# Mutating an antibody Fv against a GIY-YIG domain protein

The target is a GIY-YIG domain-containing protein from Pseudomonadota.

Target sequence: MTTASTEQPWFVYLLLCRSGRIYTGVTPGLDHRMKAHKTGRGALFTKMDPPVRLLAAKPFASKGEALQIERQVKGVGAQHKLTLARIWSEQHPVDQATQDRLALA

Starting Fv, with heavy and light chains each numbered sequentially: VH: QVQLVQSGAEVKKPGSSVKVSCKASGYTSTYLFDEWVRQAPGQGLEWMGIIMDRFGGADYNQRFKGRVTITADESTSTAYMELSSLRSEDTAVYYCARLMKSNGKLQMLWGQGTLVTVSS VL: DIVMTQTPLSLSVTPGQPASISCRSSQSFSPFDGSPIIHWYLQKPGQSPQLLIYENEPNSSGVPDRFSGSGSGTDFTLKISRVEAEDVGVYYCMQPLQSPYTFGQGTKLEIK

Co-folded model of the target and the binder:
Amino acid sequence: MTTASTEQPWFVYLLLCRSGRIYTGVTPGLDHRMKAHKTGRGALFTKMDPPVRLLAAKPFASKGEALQIERQVKGVGAQHKLTLARIWSEQHPVDQATQDRLALA
Amino acid sequence: QVQLVQSGAEVKKPGSSVKVSCKASGYTSTYLFDEWVRQAPGQGLEWMGIIMDRFGGADYNQRFKGRVTITADESTSTAYMELSSLRSEDTAVYYCARLMKSNGKLQMLWGQGTLVTVSS
Amino acid sequence: DIVMTQTPLSLSVTPGQPASISCRSSQSFSPFDGSPIIHWYLQKPGQSPQLLIYENEPNSSGVPDRFSGSGSGTDFTLKISRVEAEDVGVYYCMQPLQSPYTFGQGTKLEIK
């Protein structure tokens, strides 16, 4: 049996960084990506401004859709990124294991 | 050139509901969210809520205790704010504000305001 | 809710003179150690509000450089280095980070 789930979702996610800035990213694998961010291999942005917490992640049906959403969210100011993070996290709670791959305590 | 046009003034009785519309006119562009703010006569601004429908949700000021509902119809570039169980203290000018892409950059646009008067 | 308290509530300023409006939050609303973020709006007579300062910085090319925002912790200030007749209206601070978003009471600026 190889009933893979239909399509692998792509996540658009929001990271709170040490300065208080919010990084927007996209990935097919949240756990792997959080590990990369924690170790400084995620992105230049988060290397220069280390992540503290995964605020939210929302799955999308395709990479193309996720990339489009990510580009739009990047253009939004912090006020609305935080609002979006609350909305997304109510619908798609971040599990503790994924959070632990990023958080220090 | 995009303008936000709100529906006209309304006079309502206590206990009824009002639904205010906010439509982009002129050139259509991608919008990202709508916020609603009200201003009672001679008073300051009060945030009511936001819809980020493209991104899957809404958030409301809990002071309204579920009396406010904000919806959007992307196909008509129109957002709506409905306030139920109206009281005299809901008399205010209601504003929509929309973040949208215009001339290649994001900007916040405001509607002209809609006066809602609640009186018996 | 975070309460935003503005002082003064009313200002009468001679043209060309500086003006300063203070806004204090009832608690910190920065999500971490970063600078608190605050917006400033101007509502000119008979008009809808307009955004002057977005996340502590001038929002658009249309905002004169005589407007500047500053602050840290719970204390924020909007400064107008040289007040002009077009600056008349009510100024509102707003905290944009913790729902429900809240405005200060407003500061009415008049020319005298």

All structures and binding outcomes here are computed rather than measured.

## Trial 1

What happens to binding of the target when the starting binder carries heavy Phe33→Ala?

Prediction: Binding probably improves, and this variant becomes the working design. In CDR-H1, the phenylalanine rests against target His80, which alanine only grazes. Elsewhere, heavy Ile50, heavy Leu106 and light Ser99 gain packing against target Thr83, Val76 and Arg86, respectively. Removing the ring may let the surrounding residues settle closer.

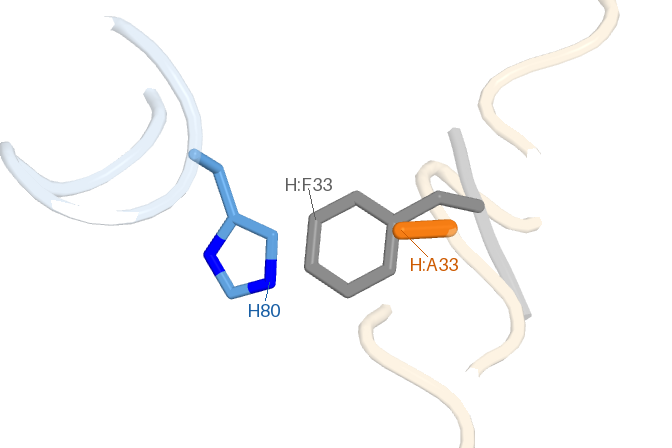
Heavy Phe33→Ala beside target His80, with the old side chain gray, the new one orange and the target blue. Only one of the repeated predictions is pictured each time, with dashes for its possible hydrogen bonds; the text counts only contacts that most of the models share.

## Trial 2

Do light Ile37→Thr, Tyr54→Thr and Glu55→Arg give the target a stronger partner than the working design?

Prediction: No, a weaker one. Light Glu55 in CDR-L2 hydrogen-bonds to the backbone of target Ala78 and Gln79, whereas arginine merely brushes Ala78. Neither threonine holds a contact, so the packing of framework Tyr54 against target Gly77 also goes. Either loss could contribute.

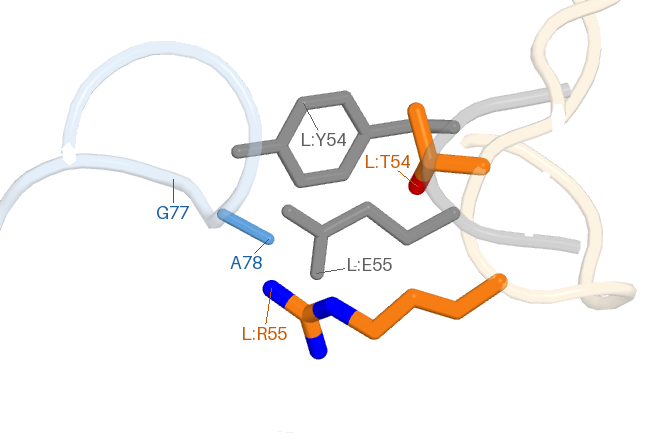
Light Glu55→Arg and Tyr54→Thr near target Gly77 and Ala78, with the old binder overlaid on the new pose.

## Trial 3

Is binding to the target preserved in the light Ser35→Asn variant?

Prediction: Yes, essentially preserved, and the mutation is not kept. Both small polar side chains at this CDR-L1 position only skim target Ser19, suggesting that neither contributes much.

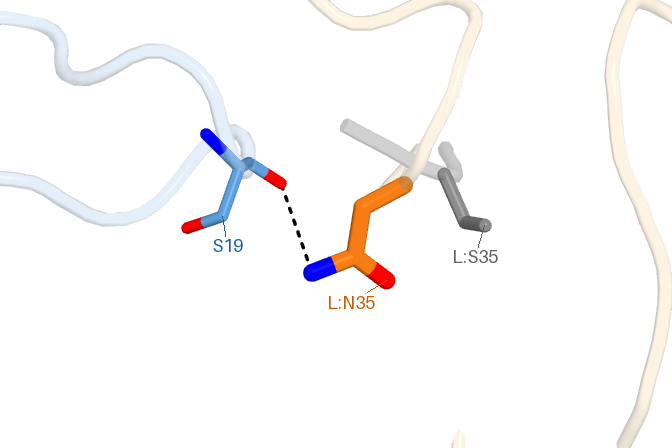
Light Ser35→Asn beside target Ser19.

## Trial 4

True or false: with heavy Phe55→Gln, heavy Leu106→His and light Phe32→Asp, the binder holds the target less tightly than the working design does.

Prediction: True, it binds far less tightly. Heavy Phe55 in CDR-H2 covers target Ile69, Gln72, Val73 and Leu84. Glutamine hydrogen-bonds to Gln72 but abandons Ile69 and Val73. Heavy His106 trades packing on target Val76 for a bond to the Gly75 backbone, and light Asp32 loses target Val52. The new polar bonds seem a poor exchange for hydrophobic packing.

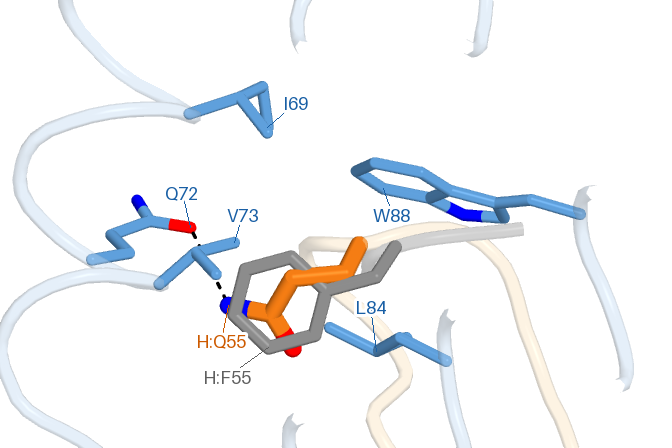
Heavy Phe55→Gln among target Ile69, Gln72, Val73, Leu84 and Trp88.

## Trial 5

With light Glu55→Val, does the binder become less sticky toward the target?

Prediction: Yes, much less sticky. Valine cannot make glutamate's hydrogen bonds to the backbone of target Ala78 and Gln79, and finds no lasting contact instead. Those residues begin a helix, where exposed backbone NH groups typically welcome a carboxylate, which probably explains the cost.

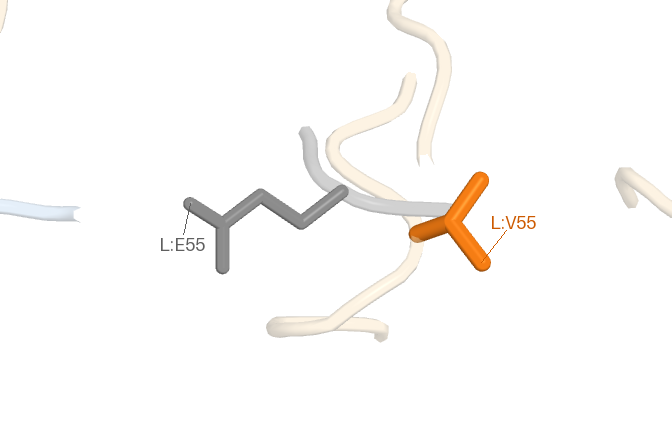
Light Glu55→Val, with the old binder overlaid on the new pose and no target residue near enough to draw.

## Trial 6

What happens to binding when the binder carries heavy Asp59→Glu, light Ile37→Val and light Met94→His?

Prediction: Binding probably deteriorates. In CDR-H2, glutamate keeps the salt bridge to target Arg86 but loses aspartate's packing against Ile87. The light mutations remove faint contacts with target Ala78 and Gln79. These small losses may add up, though none stands out as the cause.

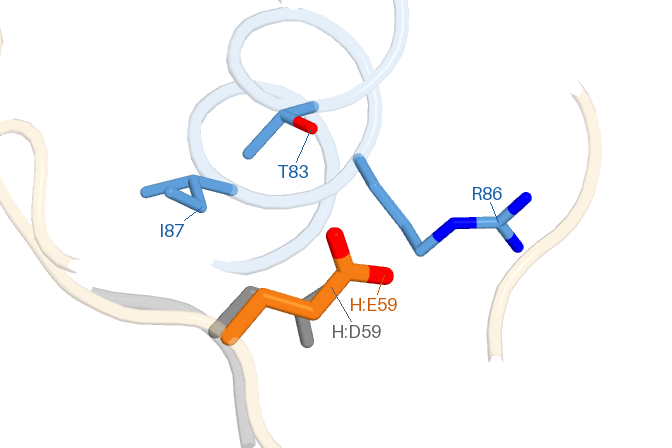
Heavy Asp59→Glu near target Thr83, Arg86 and Ile87.

## Trial 7

Does heavy Gly56→Leu give the target a stronger partner than the working design?

Prediction: No, a far weaker one. The backbone of this CDR-H2 glycine hydrogen-bonds to target Gln91, while leucine only grazes Ile87 and Gln91. The bond from light His39 to target Gln79 disappears too. Glycine may permit a loop shape that leucine cannot easily adopt.

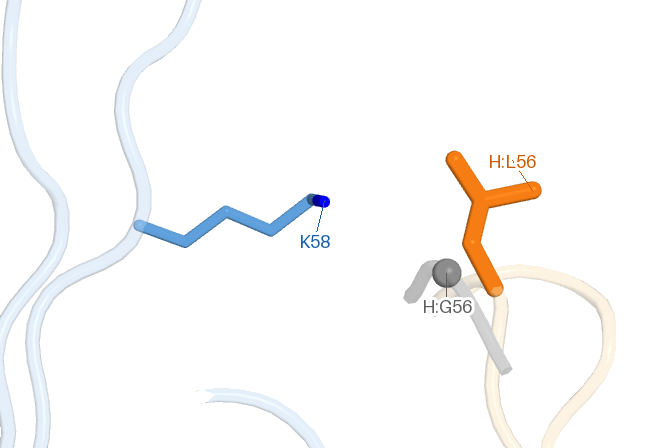
Heavy Gly56→Leu with target Lys58.

## Trial 8

Is binding preserved with heavy Phe55→Leu, light Glu55→Thr and light Ser99→Gly?

Prediction: No, it is reduced. Heavy Leu55 still meets target Gln72 and Leu84 but no longer covers Ile69 and Val73. Light Thr55 loses the bonds to the backbone of target Ala78 and Gln79, and light Gly99 scarcely reaches target Arg86. The smaller residues plausibly lack the necessary reach.

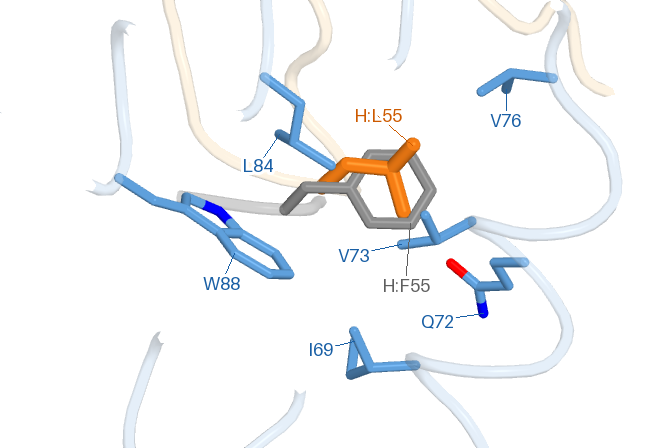
Heavy Phe55→Leu among target Ile69, Gln72, Val73, Val76, Leu84 and Trp88.

## Trial 9

True or false: the variant with heavy Asp59→Glu, light Leu97→Tyr and light Tyr101→His binds less tightly than the working design.

Prediction: False; binding is roughly equal, and the working design stands. Heavy Glu59 retains the salt bridge to target Arg86. In CDR-L3, Tyr97 stays against target Leu82 and adds a backbone hydrogen bond to Arg86, while position 101 switches its bond from target Thr83 to Arg86. Heavy Glu35 loses its bond to target His80, so gains and losses may cancel.

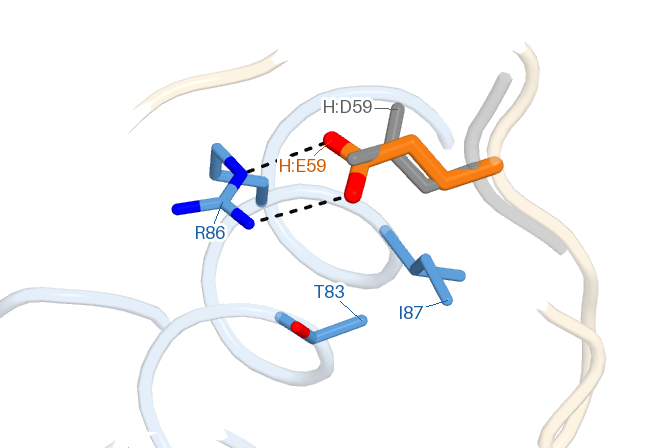
Heavy Asp59→Glu beside target Thr83, Arg86 and Ile87.

## Trial 10

With heavy Gly57→Ala, heavy Met100→Pro and light Phe32→Tyr, does the binder become less sticky?

Prediction: No, it becomes stickier, and all three mutations join the working design. Heavy Ala57 packs against target Ile87, which glycine hardly reached. Light Tyr32 keeps target Leu16 but leaves Val52, and heavy Phe55 gains packing on target Trp88. Heavy position 100 has no stable contact before or after, though proline might stiffen CDR-H3. The credit cannot be assigned to one mutation.

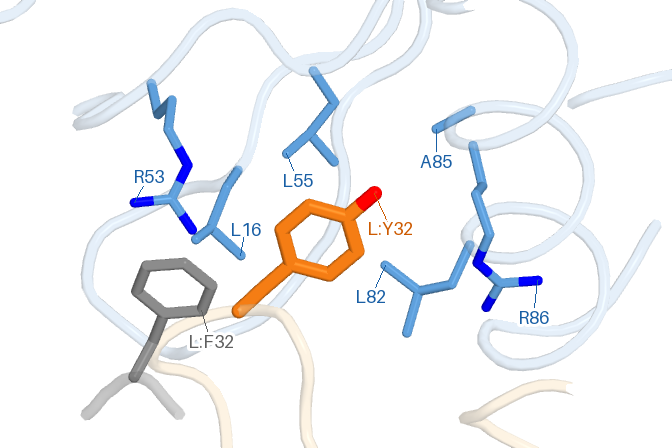
Light Phe32→Tyr near target Leu16, Arg53, Leu55 and Leu82, with the old binder overlaid on the new pose.

## Trial 11

What happens to binding with heavy Asp34→Thr, heavy Met52→Phe and light Ser35→Asn?

Prediction: Binding probably deteriorates. Heavy Met52 in CDR-H2 lies against target Thr83 and Leu84, and phenylalanine extends this to His80 and Ile87. However, heavy Gly56 loses its bond to target Gln91, and heavy Ala33 comes off His80. The other mutated residues make little or no contact. The rigid ring may displace its neighbours, although its effect is not isolated.

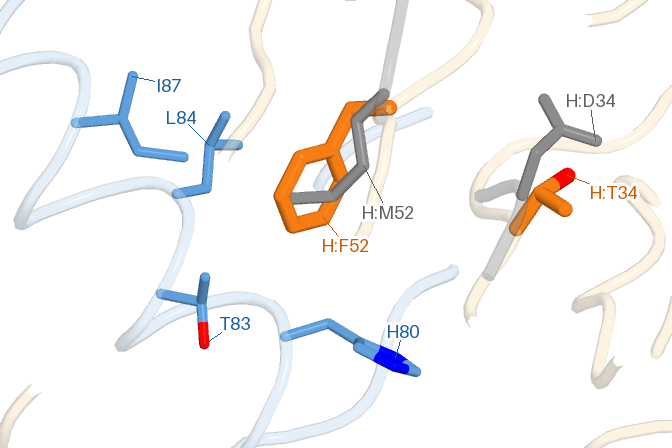
Heavy Met52→Phe and Asp34→Thr with target His80, Thr83, Leu84 and Ile87.

## Trial 12

Do heavy Leu32→Tyr, light Pro31→Leu and light Ile37→Val give the target a stronger partner?

Prediction: Yes, a stronger partner, which becomes the working design. In CDR-H1, Leu32 packs against target Gln72, Gly75 and Val76. Tyrosine packs against Val76 and His80 and hydrogen-bonds to His80 and the Gly77 backbone, so a ring with a polar tip appears to suit this site. Light Leu31 settles on target Ala78, whereas proline only brushed Arg53, and light Val37 skims target Gln79. The pose also shifts, so the benefit may be shared.

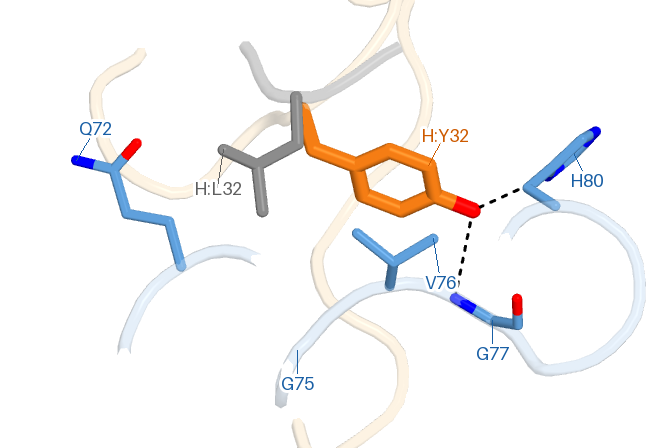
Heavy Leu32→Tyr among target Gln72, Gly75, Val76, Gly77 and His80.

## Trial 13

Is binding preserved with heavy Lys101→Arg, light Tyr32→Pro and light Pro96→Ser?

Prediction: Yes, essentially preserved, and none is carried forward. Light Pro32 keeps target Leu16, Gly20 and Leu82 but gives up Leu55 and the hydrogen bond to Arg53. Possibly in compensation, heavy Arg101 reaches target Gln72 as well as Gly75, and light Ser96 replaces packing on target Gln79 with a hydrogen bond.

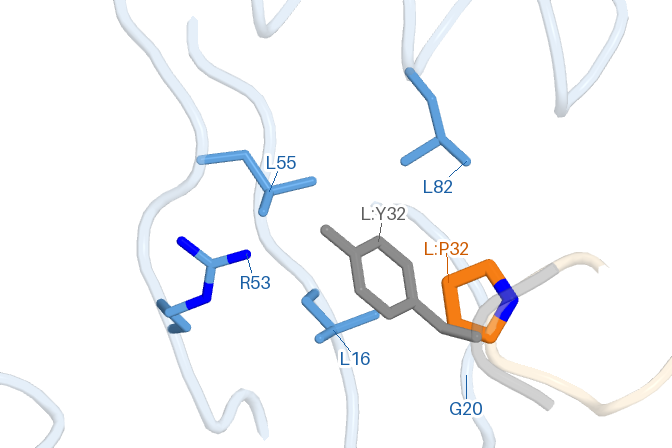
Light Tyr32→Pro near target Leu16, Gly20, Arg53, Leu55 and Leu82.

## Trial 14

True or false: the variant with heavy Tyr32→Gln, heavy Lys101→Trp and light Ser99→Gln binds less tightly than the working design.

Prediction: True, it binds far less tightly. Heavy Gln32 keeps target Val76 and bonds to the Gly75 backbone, but loses tyrosine's hold on Gly77 and His80. Heavy Trp101 lies on target Gln72 and Val76 instead of Gly75, and light Gln99 gains packing on target Arg86. Losing the tyrosine may outweigh these additions.

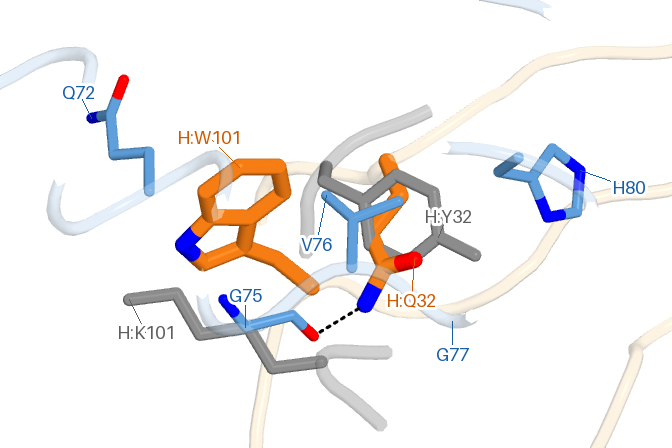
Heavy Tyr32→Gln and Lys101→Trp with target Gln72, Gly75, Val76, Gly77 and His80.

## Trial 15

With heavy Phe55→Tyr, heavy Ser102→Tyr and light Tyr54→His, does the binder become less sticky?

Prediction: Yes, much less sticky. Heavy Tyr55 keeps most of phenylalanine's contacts and bonds to the backbone of target Gln72, but stops packing on Trp88. In CDR-H3, Tyr102 loses serine's side-chain bond to the target Gly75 backbone. Light His54 still bonds to target Gln79, while light Tyr32 loses its bond to Arg53. These modest changes do not fully explain so large a drop.

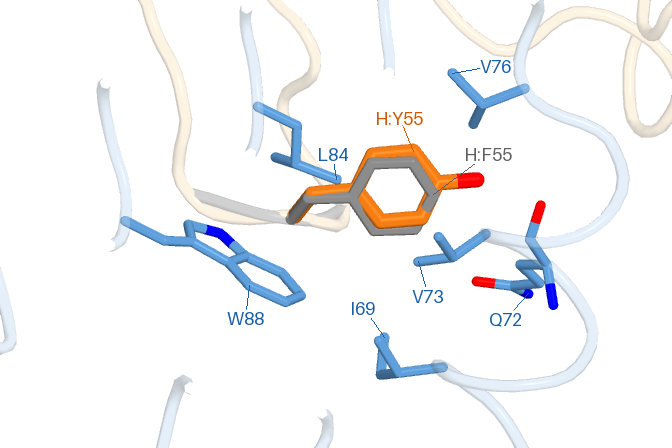
Heavy Phe55→Tyr among target Ile69, Gln72, Val73, Val76, Leu84 and Trp88.

## Trial 16

What happens to binding when the binder carries heavy Leu99→Phe?

Prediction: Binding probably stays level, so leucine remains. The CDR-H3 phenylalanine packs against target His80, which leucine only grazes, but heavy Met52 and light Tyr101 lose their packing there. The ring seems simply to replace existing contacts.

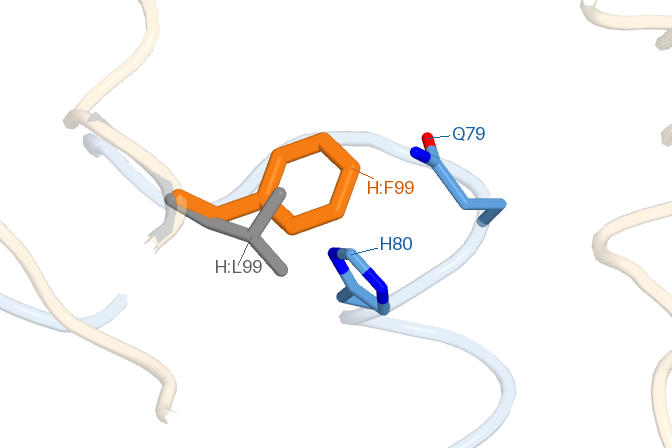
Heavy Leu99→Phe beside target Gln79 and His80.

## Trial 17

Do heavy Met52→Thr, light Asp33→Gln and light Tyr54→Glu give the target a stronger partner?

Prediction: No, a far weaker one. In the working design, heavy Met52 rests on target His80, Thr83 and Leu84, light Tyr54 bonds to target Gln79, and light Asp33 brushes target Ser19 and Gly20. The variant cannot be placed reliably on the target, so its contacts are unknown and the cause stays uncertain.

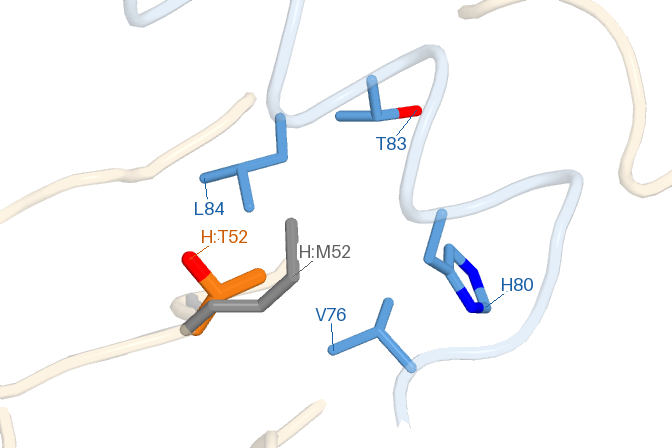
Heavy Met52→Thr, overlaid on the earlier design's pose, near target Val76, His80, Thr83 and Leu84.

## Trial 18

Is binding preserved in the heavy Tyr32→Asn variant?

Prediction: No, it is greatly reduced. Asparagine keeps target Val76 and bonds to the Gly75 backbone, but the contacts with Gly77 and His80 vanish. The pose shifts, and light Leu31, Tyr32 and Tyr101 each lose a contact. This lone mutation suggests that the heavy tyrosine helps position the whole binder.

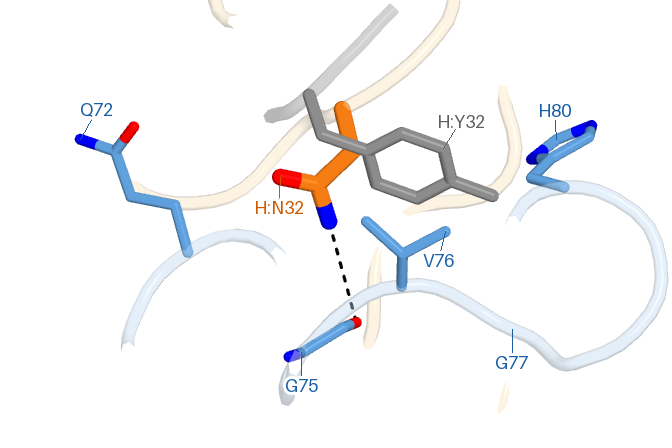
Heavy Tyr32→Asn among target Gln72, Gly75, Val76, Gly77 and His80.

## Which design is best overall?

The design from trial 12 is predicted to bind far better than the start, with a confidently modelled interface. It carries heavy Leu32→Tyr, Phe33→Ala, Gly57→Ala and Met100→Pro, plus light Pro31→Leu, Phe32→Tyr and Ile37→Val.

Final sequence: VH: QVQLVQSGAEVKKPGSSVKVSCKASGYTSTYYADEWVRQAPGQGLEWMGIIMDRFGAADYNQRFKGRVTITADESTSTAYMELSSLRSEDTAVYYCARLPKSNGKLQMLWGQGTLVTVSS VL: DIVMTQTPLSLSVTPGQPASISCRSSQSFSLYDGSPVIHWYLQKPGQSPQLLIYENEPNSSGVPDRFSGSGSGTDFTLKISRVEAEDVGVYYCMQPLQSPYTFGQGTKLEIK

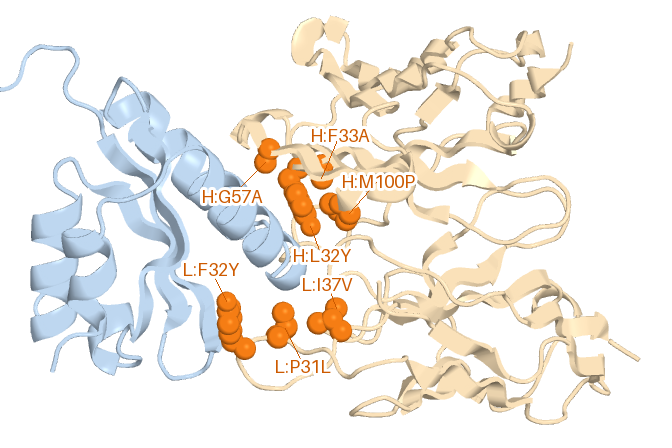
The final complex, with the target pale blue, the binder pale orange and side chains that differ from the start as orange spheres.

## What does this target want from a binder?

The predictions favor aromatic anchors on the heavy chain: tyrosine at 32 to engage target Val76, Gly77 and His80, and phenylalanine at 55 to cover the hydrophobic patch around target Ile69, Val73 and Leu84. They also favor a small residue at heavy 33 and glycine at heavy 56, whose backbone bonds to target Gln91.

Combined mutations lend weaker support to flexible methionine at heavy 52, alanine at heavy 57 against target Ile87, and serine at heavy 102 beside target Gly75. Either acidic residue at heavy 59 pairs with target Arg86.

On the light chain, the models favor a ring at 32 against target Leu16 and hydrogen-bonding partners for target Ala78 and Gln79. Light Glu55 matters greatly in the earlier pose, although it is not among the final design's main contacts, where light Tyr54 bonds to Gln79.

The predictions argue against smaller polar replacements for the heavy aromatic anchors, bulk at heavy 56 and valine at light 55. Adding phenylalanine near target His80, at heavy 52 or 99, brings no predicted gain in the variants tried, apparently because new contacts come at the expense of existing ones.